Reading an antibody interface on a snake-venom snaclec, one candidate at a time

The target is Snaclec CHH-B subunit beta, from Crotalus: DCPSDWSSYEGHCYRVFQQEMTWDDAEKFCTQQHTGGHLVSFRSSEEVDFLVSILKFDLFWMGWRDIWNERRLQWSDGTKVNYKAWSAEPECIVCRATDNQWLSTSCSKTHNVVCKF

The starting antibody, heavy and light variable domains: VH: QVQLQESGAELVRPGASVKLSCKASGYTFTDYRMNWVKQRPGQGLEWIGNINPYNGNTNYNQKFKDKATLTVDKSSNTAYIQLSSPTSEDSAVYYCTRGSDFLDYWGQGTTLTVSA VL: DIQLTQSPALMSASPGEKVTMTCSASSSLRPVYWYQQKPRSSPKPWIYLSKKLASGVPARFSGSGSGTSYSLTISSMEAEDAATYYCQQRTSDPITFGGGTKLELK

The predicted pose of the binder on its target:
Amino acid sequence: DCPSDWSSYEGHCYRVFQQEMTWDDAEKFCTQQHTGGHLVSFRSSEEVDFLVSILKFDLFWMGWRDIWNERRLQWSDGTKVNYKAWSAEPECIVCRATDNQWLSTSCSKTHNVVCKF
Amino acid sequence: QVQLQESGAELVRPGASVKLSCKASGYTFTDYRMNWVKQRPGQGLEWIGNINPYNGNTNYNQKFKDKATLTVDKSSNTAYIQLSSPTSEDSAVYYCTRGSDFLDYWGQGTTLTVSA
Amino acid sequence: DIQLTQSPALMSASPGEKVTMTCSASSSLRPVYWYQQKPRSSPKPWIYLSKKLASGVPARFSGSGSGTSYSLTISSMEAEDAATYYCQQRTSDPITFGGGTKLELK
């Protein structure tokens, strides 16, 4: 059973905030809303469809930070990747609700917040 | 019931700084950005800016950057707009309104008249 | 800044008529929001995410469009629908509004 102002879906509670924050601030904000709270994650397209049904905005942060560290980088000649000189800031993922596309963007930009626990 | 209650009408002389208030109730004040919107008589709507009551961060329309200062008082759930050096062009209705994208609750508006 | 141009600026409709007004953008938008304002009243949230109706909005209203062209439609005009309607974008800062379409009862 979800607290007031939180929506229930398949054993989880969600809350949508028309609040634009950087990714780090948004994640911290969600941890402060409820024990176990985090930026939203998705396990299925049905979960995304549910969330989209209650949104008032198009772009929002997902609970996915620093996607460059999640990828296996390889030189085509097999040289081990142990030196990196990226000029770009860390990248985070936003969801675009109107067409359910996931976009990478700078974690320092601000986007709306959806919290899940 | 979400409610945004704005301060009463103001009549000021040019140059006399003025501060308008917007008291929020019926929701957790720090969970949503608060916007200010200007409407001059017979004219459309102009977005002035918004403030995140959680951390105080502001976004301003560049047009109003040197005119308006947005603040909040978390303890009283109140947002403020201060207008510096008002002129007759600042005479308008000022609305507070909640949201970052869709402005889903609006105050009743505060009429500011700057008389010469 | 994204400029929104609403047309027509002024229109009249008799009860029962279908009404369509448009909001044109200087560059591509995603999405558009609409507000209804009556005299001496604050704007009311009306349509969000281009096509979803805000709470309490009658089903005769609909929103549509994509890219640079969006519209608000009333399937059958009623006296209470006489108002000024504003479109709004948030795709790019700053938030901007269209100039409004004033709809009058004929």

Snaclecs are venom proteins with a fold related to C-type lectins. Residues are numbered sequentially along each chain shown, not by an antibody scheme. Every structure here is modelled, and every verdict comes from predicted interface scores rather than measured affinities.

The antibody sits across two neighbouring patches of the target. The heavy chain covers the stretch from Arg15 to Met21 and the nearby helix carrying Asp25, Phe29 and Gln32. The light chain lies mostly over Lys56, Phe57 and Asp58, with Val52 and Thr98 close by. The third heavy-chain loop runs between them, reaching Gln18, Lys56 and Asn112. The site mixes greasy side chains, charges of both signs and exposed backbone.

What is the binding consequence of changing heavy-chain tyrosine 54 to phenylalanine? Predicted binding is essentially unaltered, so the parent sequence stays. Tyr54, in the second heavy loop, packs against the target's Met21 and Phe29 and hydrogen-bonds to Gln32. Phe54 keeps the packing and loses the bond, which suggests that the aromatic ring matters more than the hydroxyl.

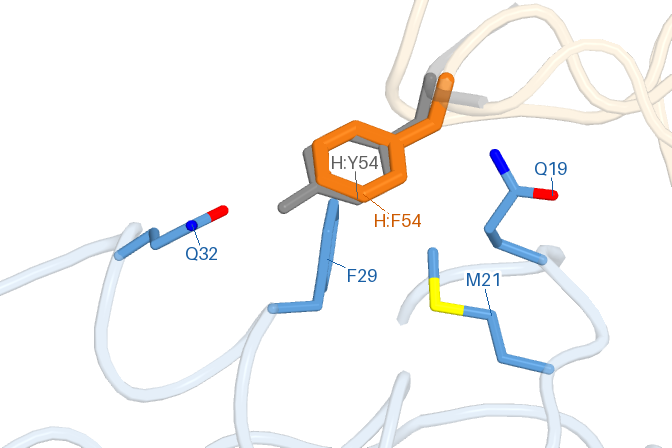
Heavy-chain tyrosine 54 to phenylalanine, old side chain gray, new one orange, with target residues Gln19, Met21, Phe29 and Gln32 in blue. Each close-up shows one of several predicted models, with close polar atoms joined by dashes; the text counts only contacts that most of the models share.

What outcome is expected, relative to the parent sequence, from heavy-chain serine 100 to tyrosine with light-chain proline 31 to arginine? Binding is likely to be heavily impaired, and neither change is kept. Ser100 sits in the third heavy loop, bonding to Gln18 through its backbone and to Asn112, and packing on Glu20. Light Pro31 rests on Asp58. The model is too unsure to show new contacts, but a bulky tyrosine may not fit where serine did. The pair can't be separated.

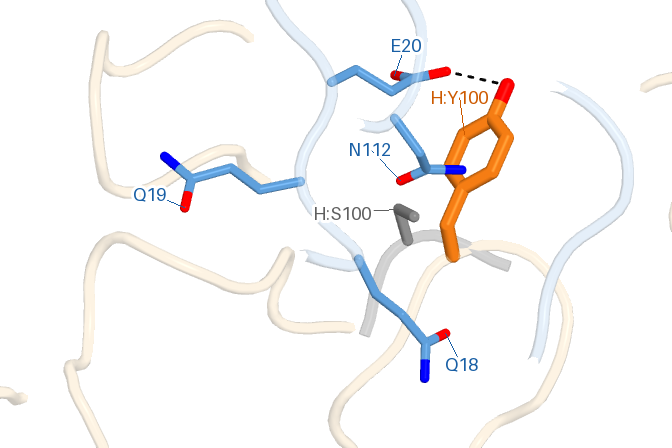
Heavy-chain serine 100 to tyrosine, near target residues Gln18, Gln19, Glu20 and Asn112.

Is the version with heavy-chain serine 100 to glycine and light-chain arginine 30 to serine a better binder than the parent sequence? No, it is predicted to be a poorer one, and the parent stays. Light Arg30 forms salt bridges with the target's Asp58 and Asp99 and a hydrogen bond to Thr98, though Arg96 places a like charge nearby. Serine is small and uncharged, so it cannot replace those charge pairs. Glycine 100 also gives up a side chain, and the new pose is too uncertain to apportion blame.

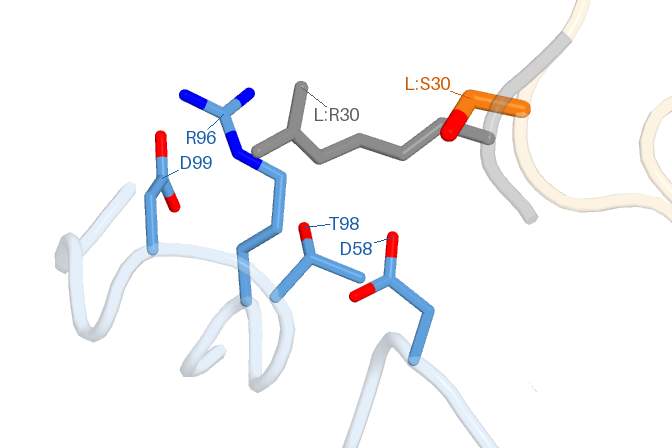
Light-chain arginine 30 to serine, near target residues Asp58, Arg96, Thr98 and Asp99.

Does heavy-chain tyrosine 54 to arginine push affinity up or down? Down, according to the prediction, and the parent sequence is unchanged. This is the position where phenylalanine held its ground against Met21 and Phe29. Arginine is long and charged rather than aromatic, which probably suits that greasy pair less well. No reliable new contacts can be read from the model.

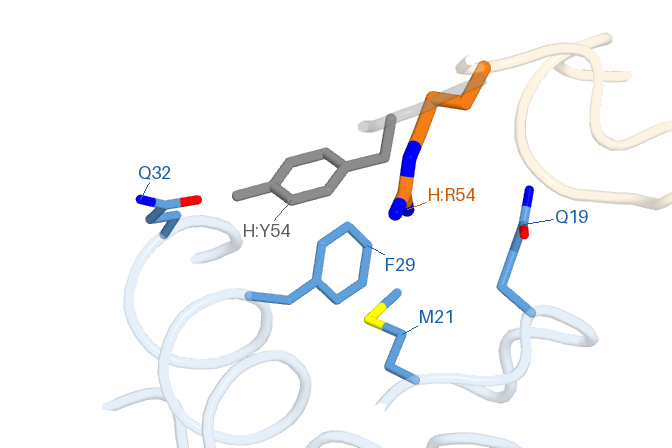
Heavy-chain tyrosine 54 to arginine, near target residues Gln19, Met21, Phe29 and Gln32.

Should a candidate with heavy-chain phenylalanine 102 to leucine and light-chain tyrosine 48 to isoleucine bind worse than the parent sequence? No, about the same is expected, and the parent is retained. Leu102 keeps both the backbone bond to Gln18 and the packing on Lys56. Ile48, a framework residue, only grazes Leu55 and Lys56, where Tyr48 packed on Lys56. Elsewhere, heavy Asp31 loses its salt bridge with Arg15, while heavy Tyr32 gains packing on Phe17. Plausibly, both replacements stay greasy enough to serve.

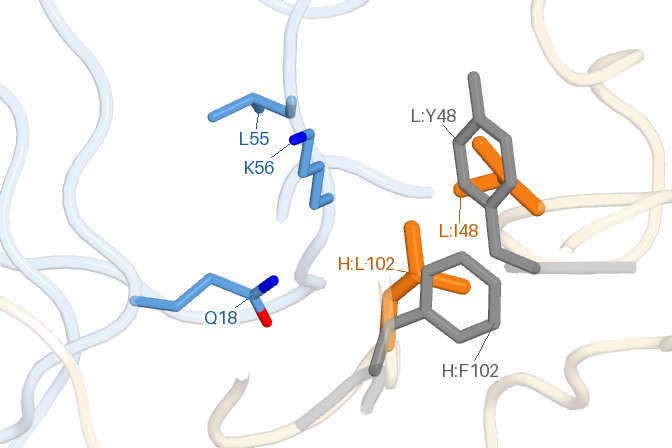
Heavy-chain phenylalanine 102 to leucine and light-chain tyrosine 48 to isoleucine, near target residues Gln18, Leu55 and Lys56.

What do heavy-chain tyrosine 54 to methionine and light-chain lysine 52 to glutamine do to binding? Together they are predicted to impair it severely, and neither is carried forward. Methionine is greasy but has no ring to lay against Met21 and Phe29. Light Lys52 hydrogen-bonds to the backbone of Val52, and glutamine is shorter and uncharged. Either loss could contribute; the model gives no dependable picture of the new contacts.

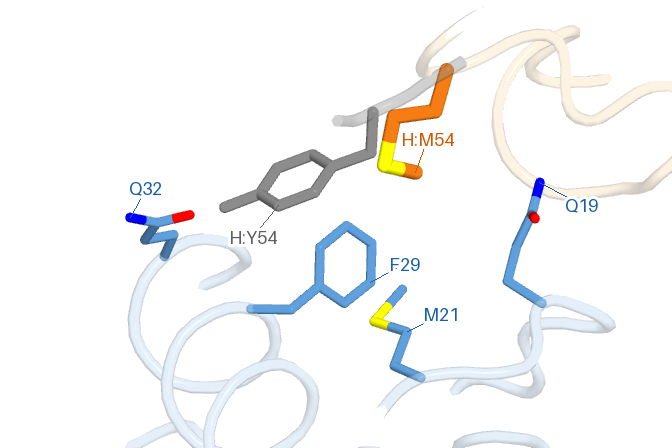
Heavy-chain tyrosine 54 to methionine, near target residues Gln19, Met21, Phe29 and Gln32.

What follows for binding from heavy-chain aspartate 31 to serine? Predicted binding is unaltered, and the parent sequence stays. Asp31, in the first heavy loop, forms a salt bridge with Arg15 and packs on Phe17. Ser31 keeps only the packing, and heavy Asn52 loses its packing on Gln19. The salt bridge therefore seems to add little overall.

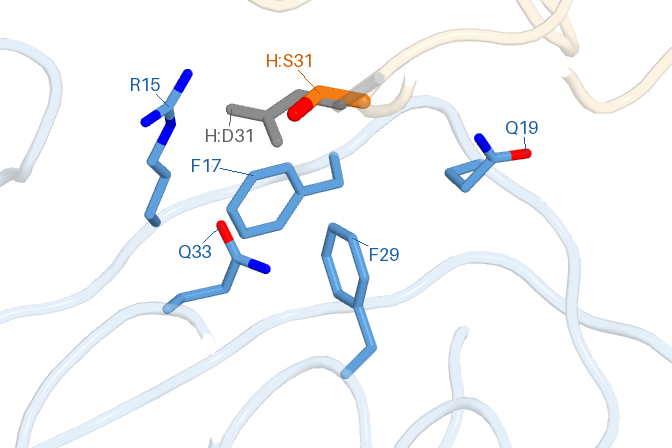
Heavy-chain aspartate 31 to serine, near target residues Arg15, Phe17, Gln19, Phe29 and Gln33.

How should heavy-chain tyrosine 32 to arginine, joined by light-chain arginine 30 to glutamate, compare with the parent sequence? It is likely to be greatly impaired, so the parent is kept. Heavy Tyr32 packs on Gln18. On the light chain, glutamate reverses the charge that arginine offers to Asp58 and Asp99, and like charges repel. That is a plausible contributor, but heavy Arg32 may matter too, and the contacts of the pair cannot be modelled with confidence.

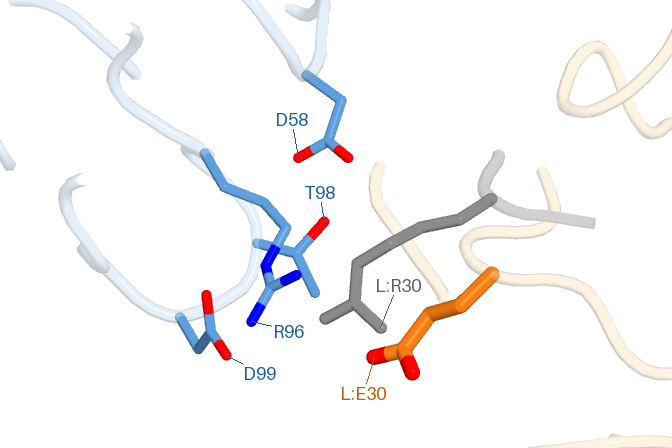
Light-chain arginine 30 to glutamate, near target residues Asp58, Arg96, Thr98 and Asp99.

Is the version with heavy-chain aspartate 31 to glycine a better binder than the parent sequence? Yes, it is predicted to be better, and Gly31 joins the parent sequence. The salt bridge with Arg15 and the packing on Phe17 go, while Gly31 pairs backbone to backbone with Gln18. Heavy Thr28 now bonds to Arg15 and packs on Phe17, and the side chain of heavy Tyr32 bonds to the backbone of Val16. Some contacts from heavy Arg33 and Tyr54 disappear. Having no side chain, glycine may let its neighbours settle closer.

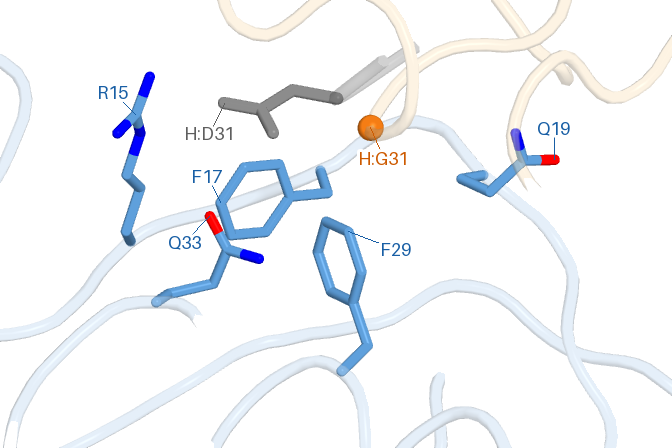
Heavy-chain aspartate 31 to glycine, near target residues Arg15, Phe17, Gln19, Phe29 and Gln33.

Do light-chain tyrosine 48 to threonine and leucine 49 to tyrosine push affinity up or down? Sharply down, by prediction, and both are dropped. Tyr48 packs on Lys56, and Leu49 packs on Lys56 and Phe57. Threonine is smaller and more polar than the isoleucine tolerated earlier at 48, so it may cover Lys56 poorly. Tyr49 is bulkier than leucine, and the unsettled pose leaves the two effects tangled.

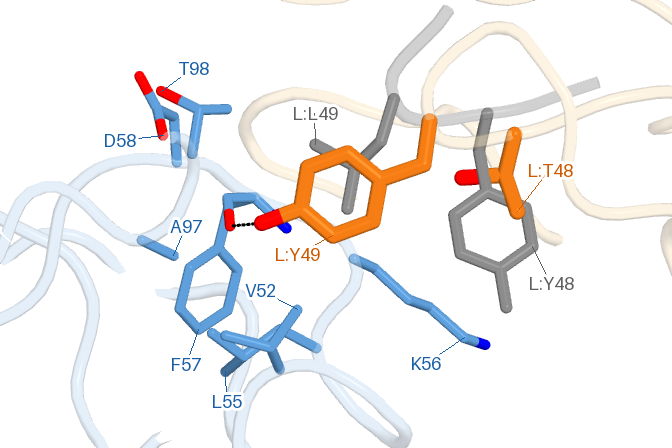
Light-chain tyrosine 48 to threonine and leucine 49 to tyrosine, near target residues Val52, Leu55, Lys56, Phe57, Asp58, Ala97 and Thr98.

Should heavy-chain glycine 31 back to aspartate, with light-chain proline 31 to glycine, bind worse than the parent sequence? No, it is expected to be about the same, and the parent keeps Gly31 and Pro31. Asp31 regains its salt bridge with Arg15 and its packing on Phe17, while the Thr28 and Tyr32 contacts that came with glycine vanish. Light Gly31 loses Pro31's packing on Asp58 and Thr98. The changes may offset each other, which leaves the size of Gly31's own advantage in doubt.

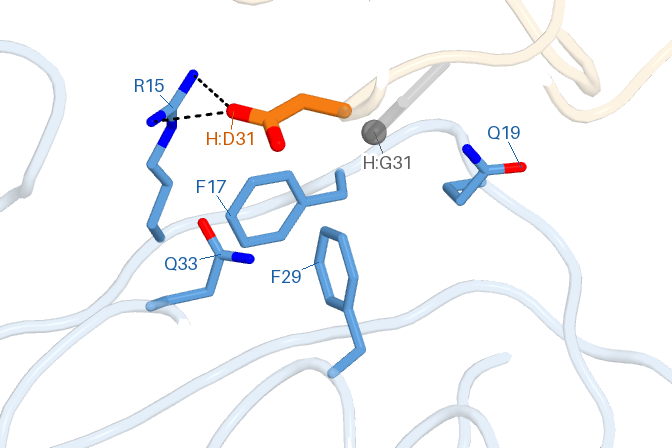
Heavy-chain glycine 31 to aspartate, near target residues Arg15, Phe17, Gln19, Phe29 and Gln33.

What do heavy-chain arginine 33 to threonine and light-chain arginine 30 to tryptophan do to binding? As a pair they are predicted to enhance it, and both enter the parent sequence. Thr33 gives up a salt bridge with Glu20 but keeps its backbone pairing with Gln18 and gains a bond to Gln19. Light Trp30 trades a salt bridge with Asp99 for packing on Asp58. Heavy Asn52 also gains a bond to the backbone of Glu20. Tryptophan's broad surface may make up for lost charge, but the credit belongs to the pair.

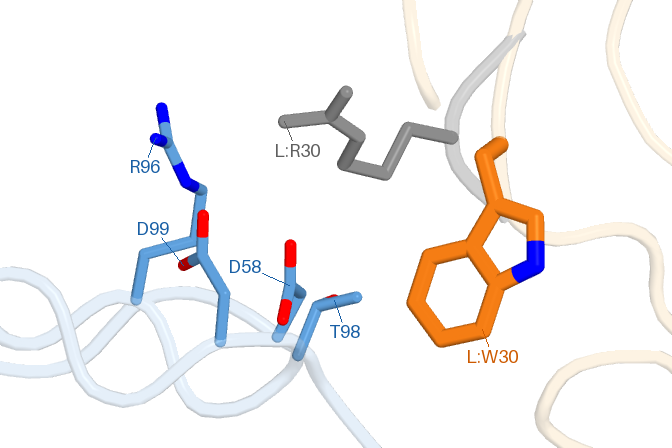
Light-chain arginine 30 to tryptophan, near target residues Asp58, Arg96, Thr98 and Asp99.

What is the consequence of heavy-chain tyrosine 32 to phenylalanine together with glycine 99 to leucine? Predicted binding is strongly reduced, and the parent sequence stands. Phe32 lacks the hydroxyl that let Tyr32 bond to the backbone of Val16. Gly99 merely brushes Gln18, and leucine adds bulk there, which may be hard to accommodate. Without a trustworthy pose, the damage can't be assigned to either change.

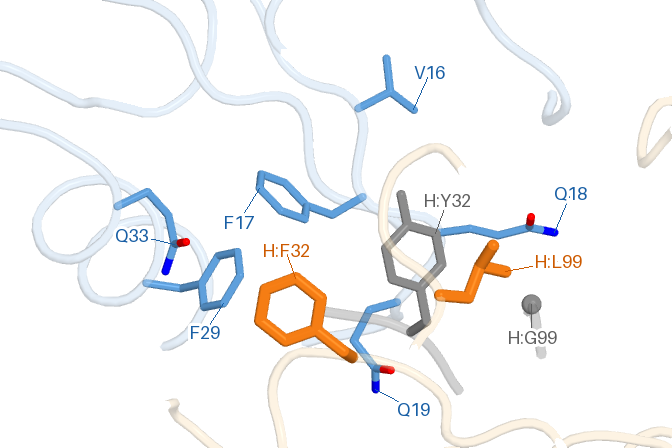
Heavy-chain tyrosine 32 to phenylalanine and glycine 99 to leucine, near target residues Val16, Phe17, Gln18, Gln19, Phe29 and Gln33.

What outcome is expected from heavy-chain aspartate 104 to asparagine, relative to the parent sequence? A large impairment is likely, so Asp104 remains. It hydrogen-bonds to Gln18 from the third heavy loop, whereas Asn104 makes only glancing contact with Gln18 and Lys56. Heavy Thr28 also loses its packing on Phe17 and Phe29. Losing a negative charge near Lys56 may hurt, though the contacts only partly explain so big a drop.

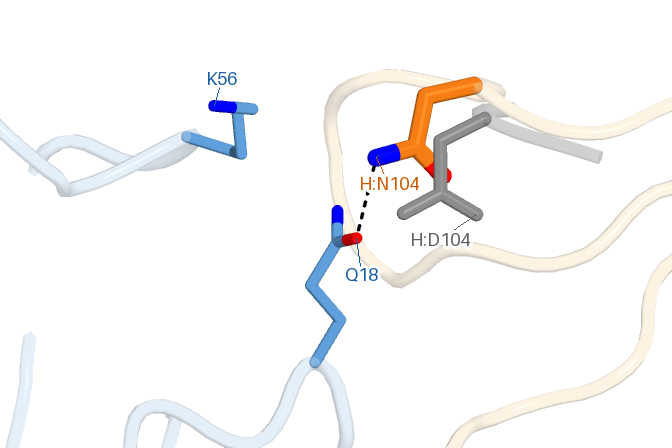
Heavy-chain aspartate 104 to asparagine, near target residues Gln18 and Lys56.

Is the version with heavy-chain serine 100 to threonine a better binder than the parent sequence? No, the two are predicted to be on par, and Ser100 stays. Thr100 keeps the bonds to Gln18 and Asn112 and packs more widely, over Gln18, Gln19, Glu20 and Asn112. Heavy Gly31 loses its backbone pairing with Gln19, which may cancel the benefit. A slightly larger side chain appears tolerable here.

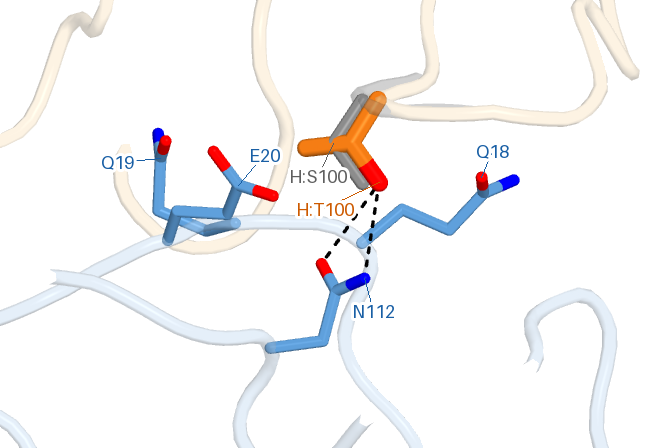
Heavy-chain serine 100 to threonine, near target residues Gln18, Gln19, Glu20 and Asn112.

Does heavy-chain asparagine 52 to leucine push affinity up or down? Far down, in the prediction, and the parent sequence keeps Asn52. This second-loop residue bonds to Gln19 and to the backbone of Glu20. Leucine's side chain cannot hydrogen-bond, a likely handicap against such polar surroundings. The model offers no firm replacement contacts.

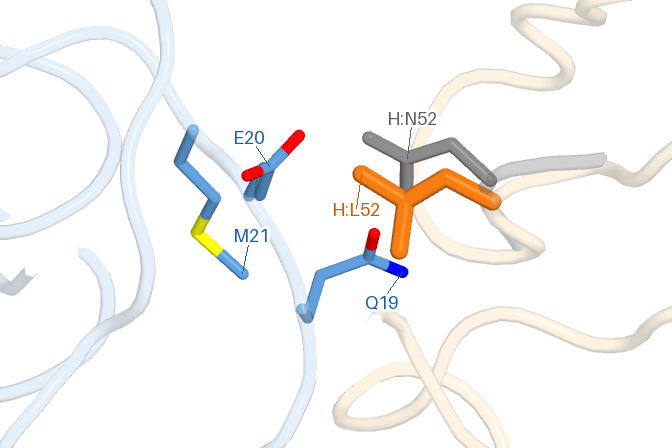
Heavy-chain asparagine 52 to leucine, with the variant laid onto the earlier design's pose, near target residues Gln19, Glu20 and Met21.

Should heavy-chain tyrosine 32 to tryptophan plus asparagine 55 to arginine bind worse than the parent sequence? No, it is expected to bind better, and both changes are adopted. Trp32 still packs on Phe17 and Gln18, though the bond to Val16's backbone is gone. Asn55 had no lasting contact; Arg55 forms a salt bridge with Asp25. Several bonds to Gln19 are rearranged. The new opposite-charge pair is a plausible source of the gain, but Trp32 arrives with it and may share the credit.

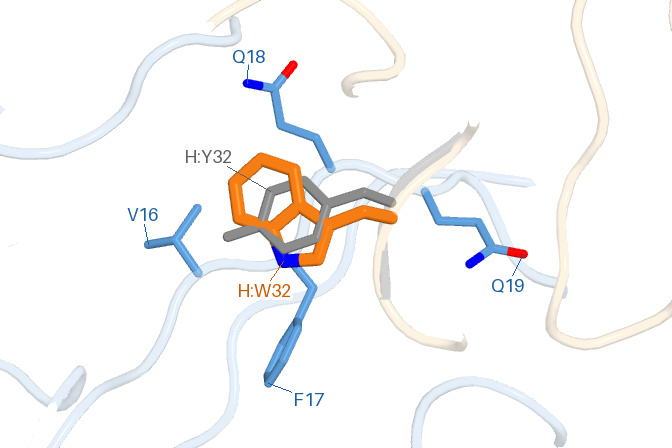
Heavy-chain tyrosine 32 to tryptophan, near target residues Val16, Phe17, Gln18 and Gln19.

What do heavy-chain tryptophan 32 to glutamine and light-chain arginine 90 to asparagine do to binding? They are predicted to impair it severely, and the parent sequence is left as it was. Gln32 only skims Gln18, losing the packing on Phe17. Light Asn90 has no lasting contact, where Arg90 formed a salt bridge with Glu20. The whole pose shifts as well. Lost aromatic surface and lost charge pairing are both credible causes, and they cannot be told apart.

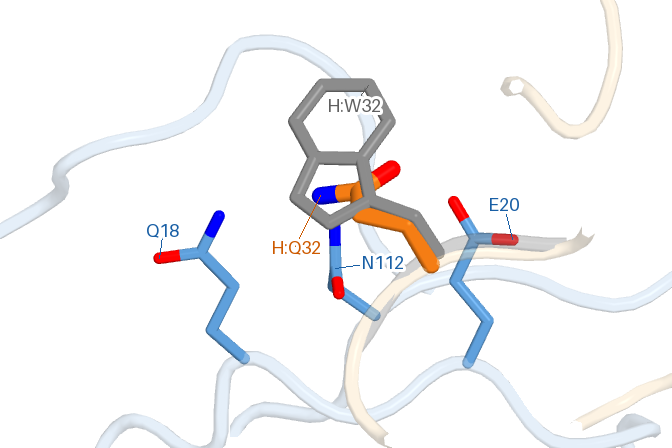
Heavy-chain tryptophan 32 to glutamine, with the old binder laid onto the new pose, near target residues Gln18, Glu20 and Asn112.

The best design overall is therefore the one carrying heavy Gly31, Trp32, Thr33 and Arg55 with light Trp30. It is predicted to bind far better than the starting antibody, through a confidently modelled interface: VH: QVQLQESGAELVRPGASVKLSCKASGYTFTGWTMNWVKQRPGQGLEWIGNINPYRGNTNYNQKFKDKATLTVDKSSNTAYIQLSSPTSEDSAVYYCTRGSDFLDYWGQGTTLTVSA VL: DIQLTQSPALMSASPGEKVTMTCSASSSLWPVYWYQQKPRSSPKPWIYLSKKLASGVPARFSGSGSGTSYSLTISSMEAEDAATYYCQQRTSDPITFGGGTKLELK

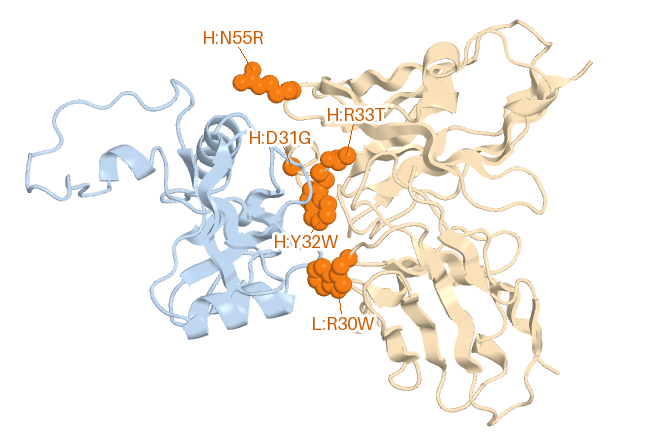
The whole final complex, with the target pale blue, the binder pale orange, and side chains that differ from the start shown as orange spheres.

What does this target want from a binder? At heavy position 54, the predictions favor an aromatic ring against Met21 and Phe29; the hydroxyl is dispensable, and arginine is a poor substitute. At heavy 32, a broad aromatic such as tryptophan suits Phe17 and Gln18, although every candidate there also changed something else. Heavy 31 does not need its charge: serine matches aspartate, and glycine may do better.

Heavy 52 should stay polar beside Gln19 and Glu20, and heavy Asp104 is best left alone. Heavy 100 favors a small side chain: serine and threonine look equivalent, while the trials of glycine and tyrosine were paired and so less clear. Arginine at heavy 55 is promising opposite Asp25, and light Arg90 is worth keeping opposite Glu20, though neither was tested by itself.

On the light chain, greasy side chains at 48 and 49 appear to suit Lys56 and Phe57, and tryptophan at 30 works in the company of heavy Thr33. The things to avoid are greasy replacements at polar contacts, charge where a ring is packing, and any assumption that a visible salt bridge must be earning its place.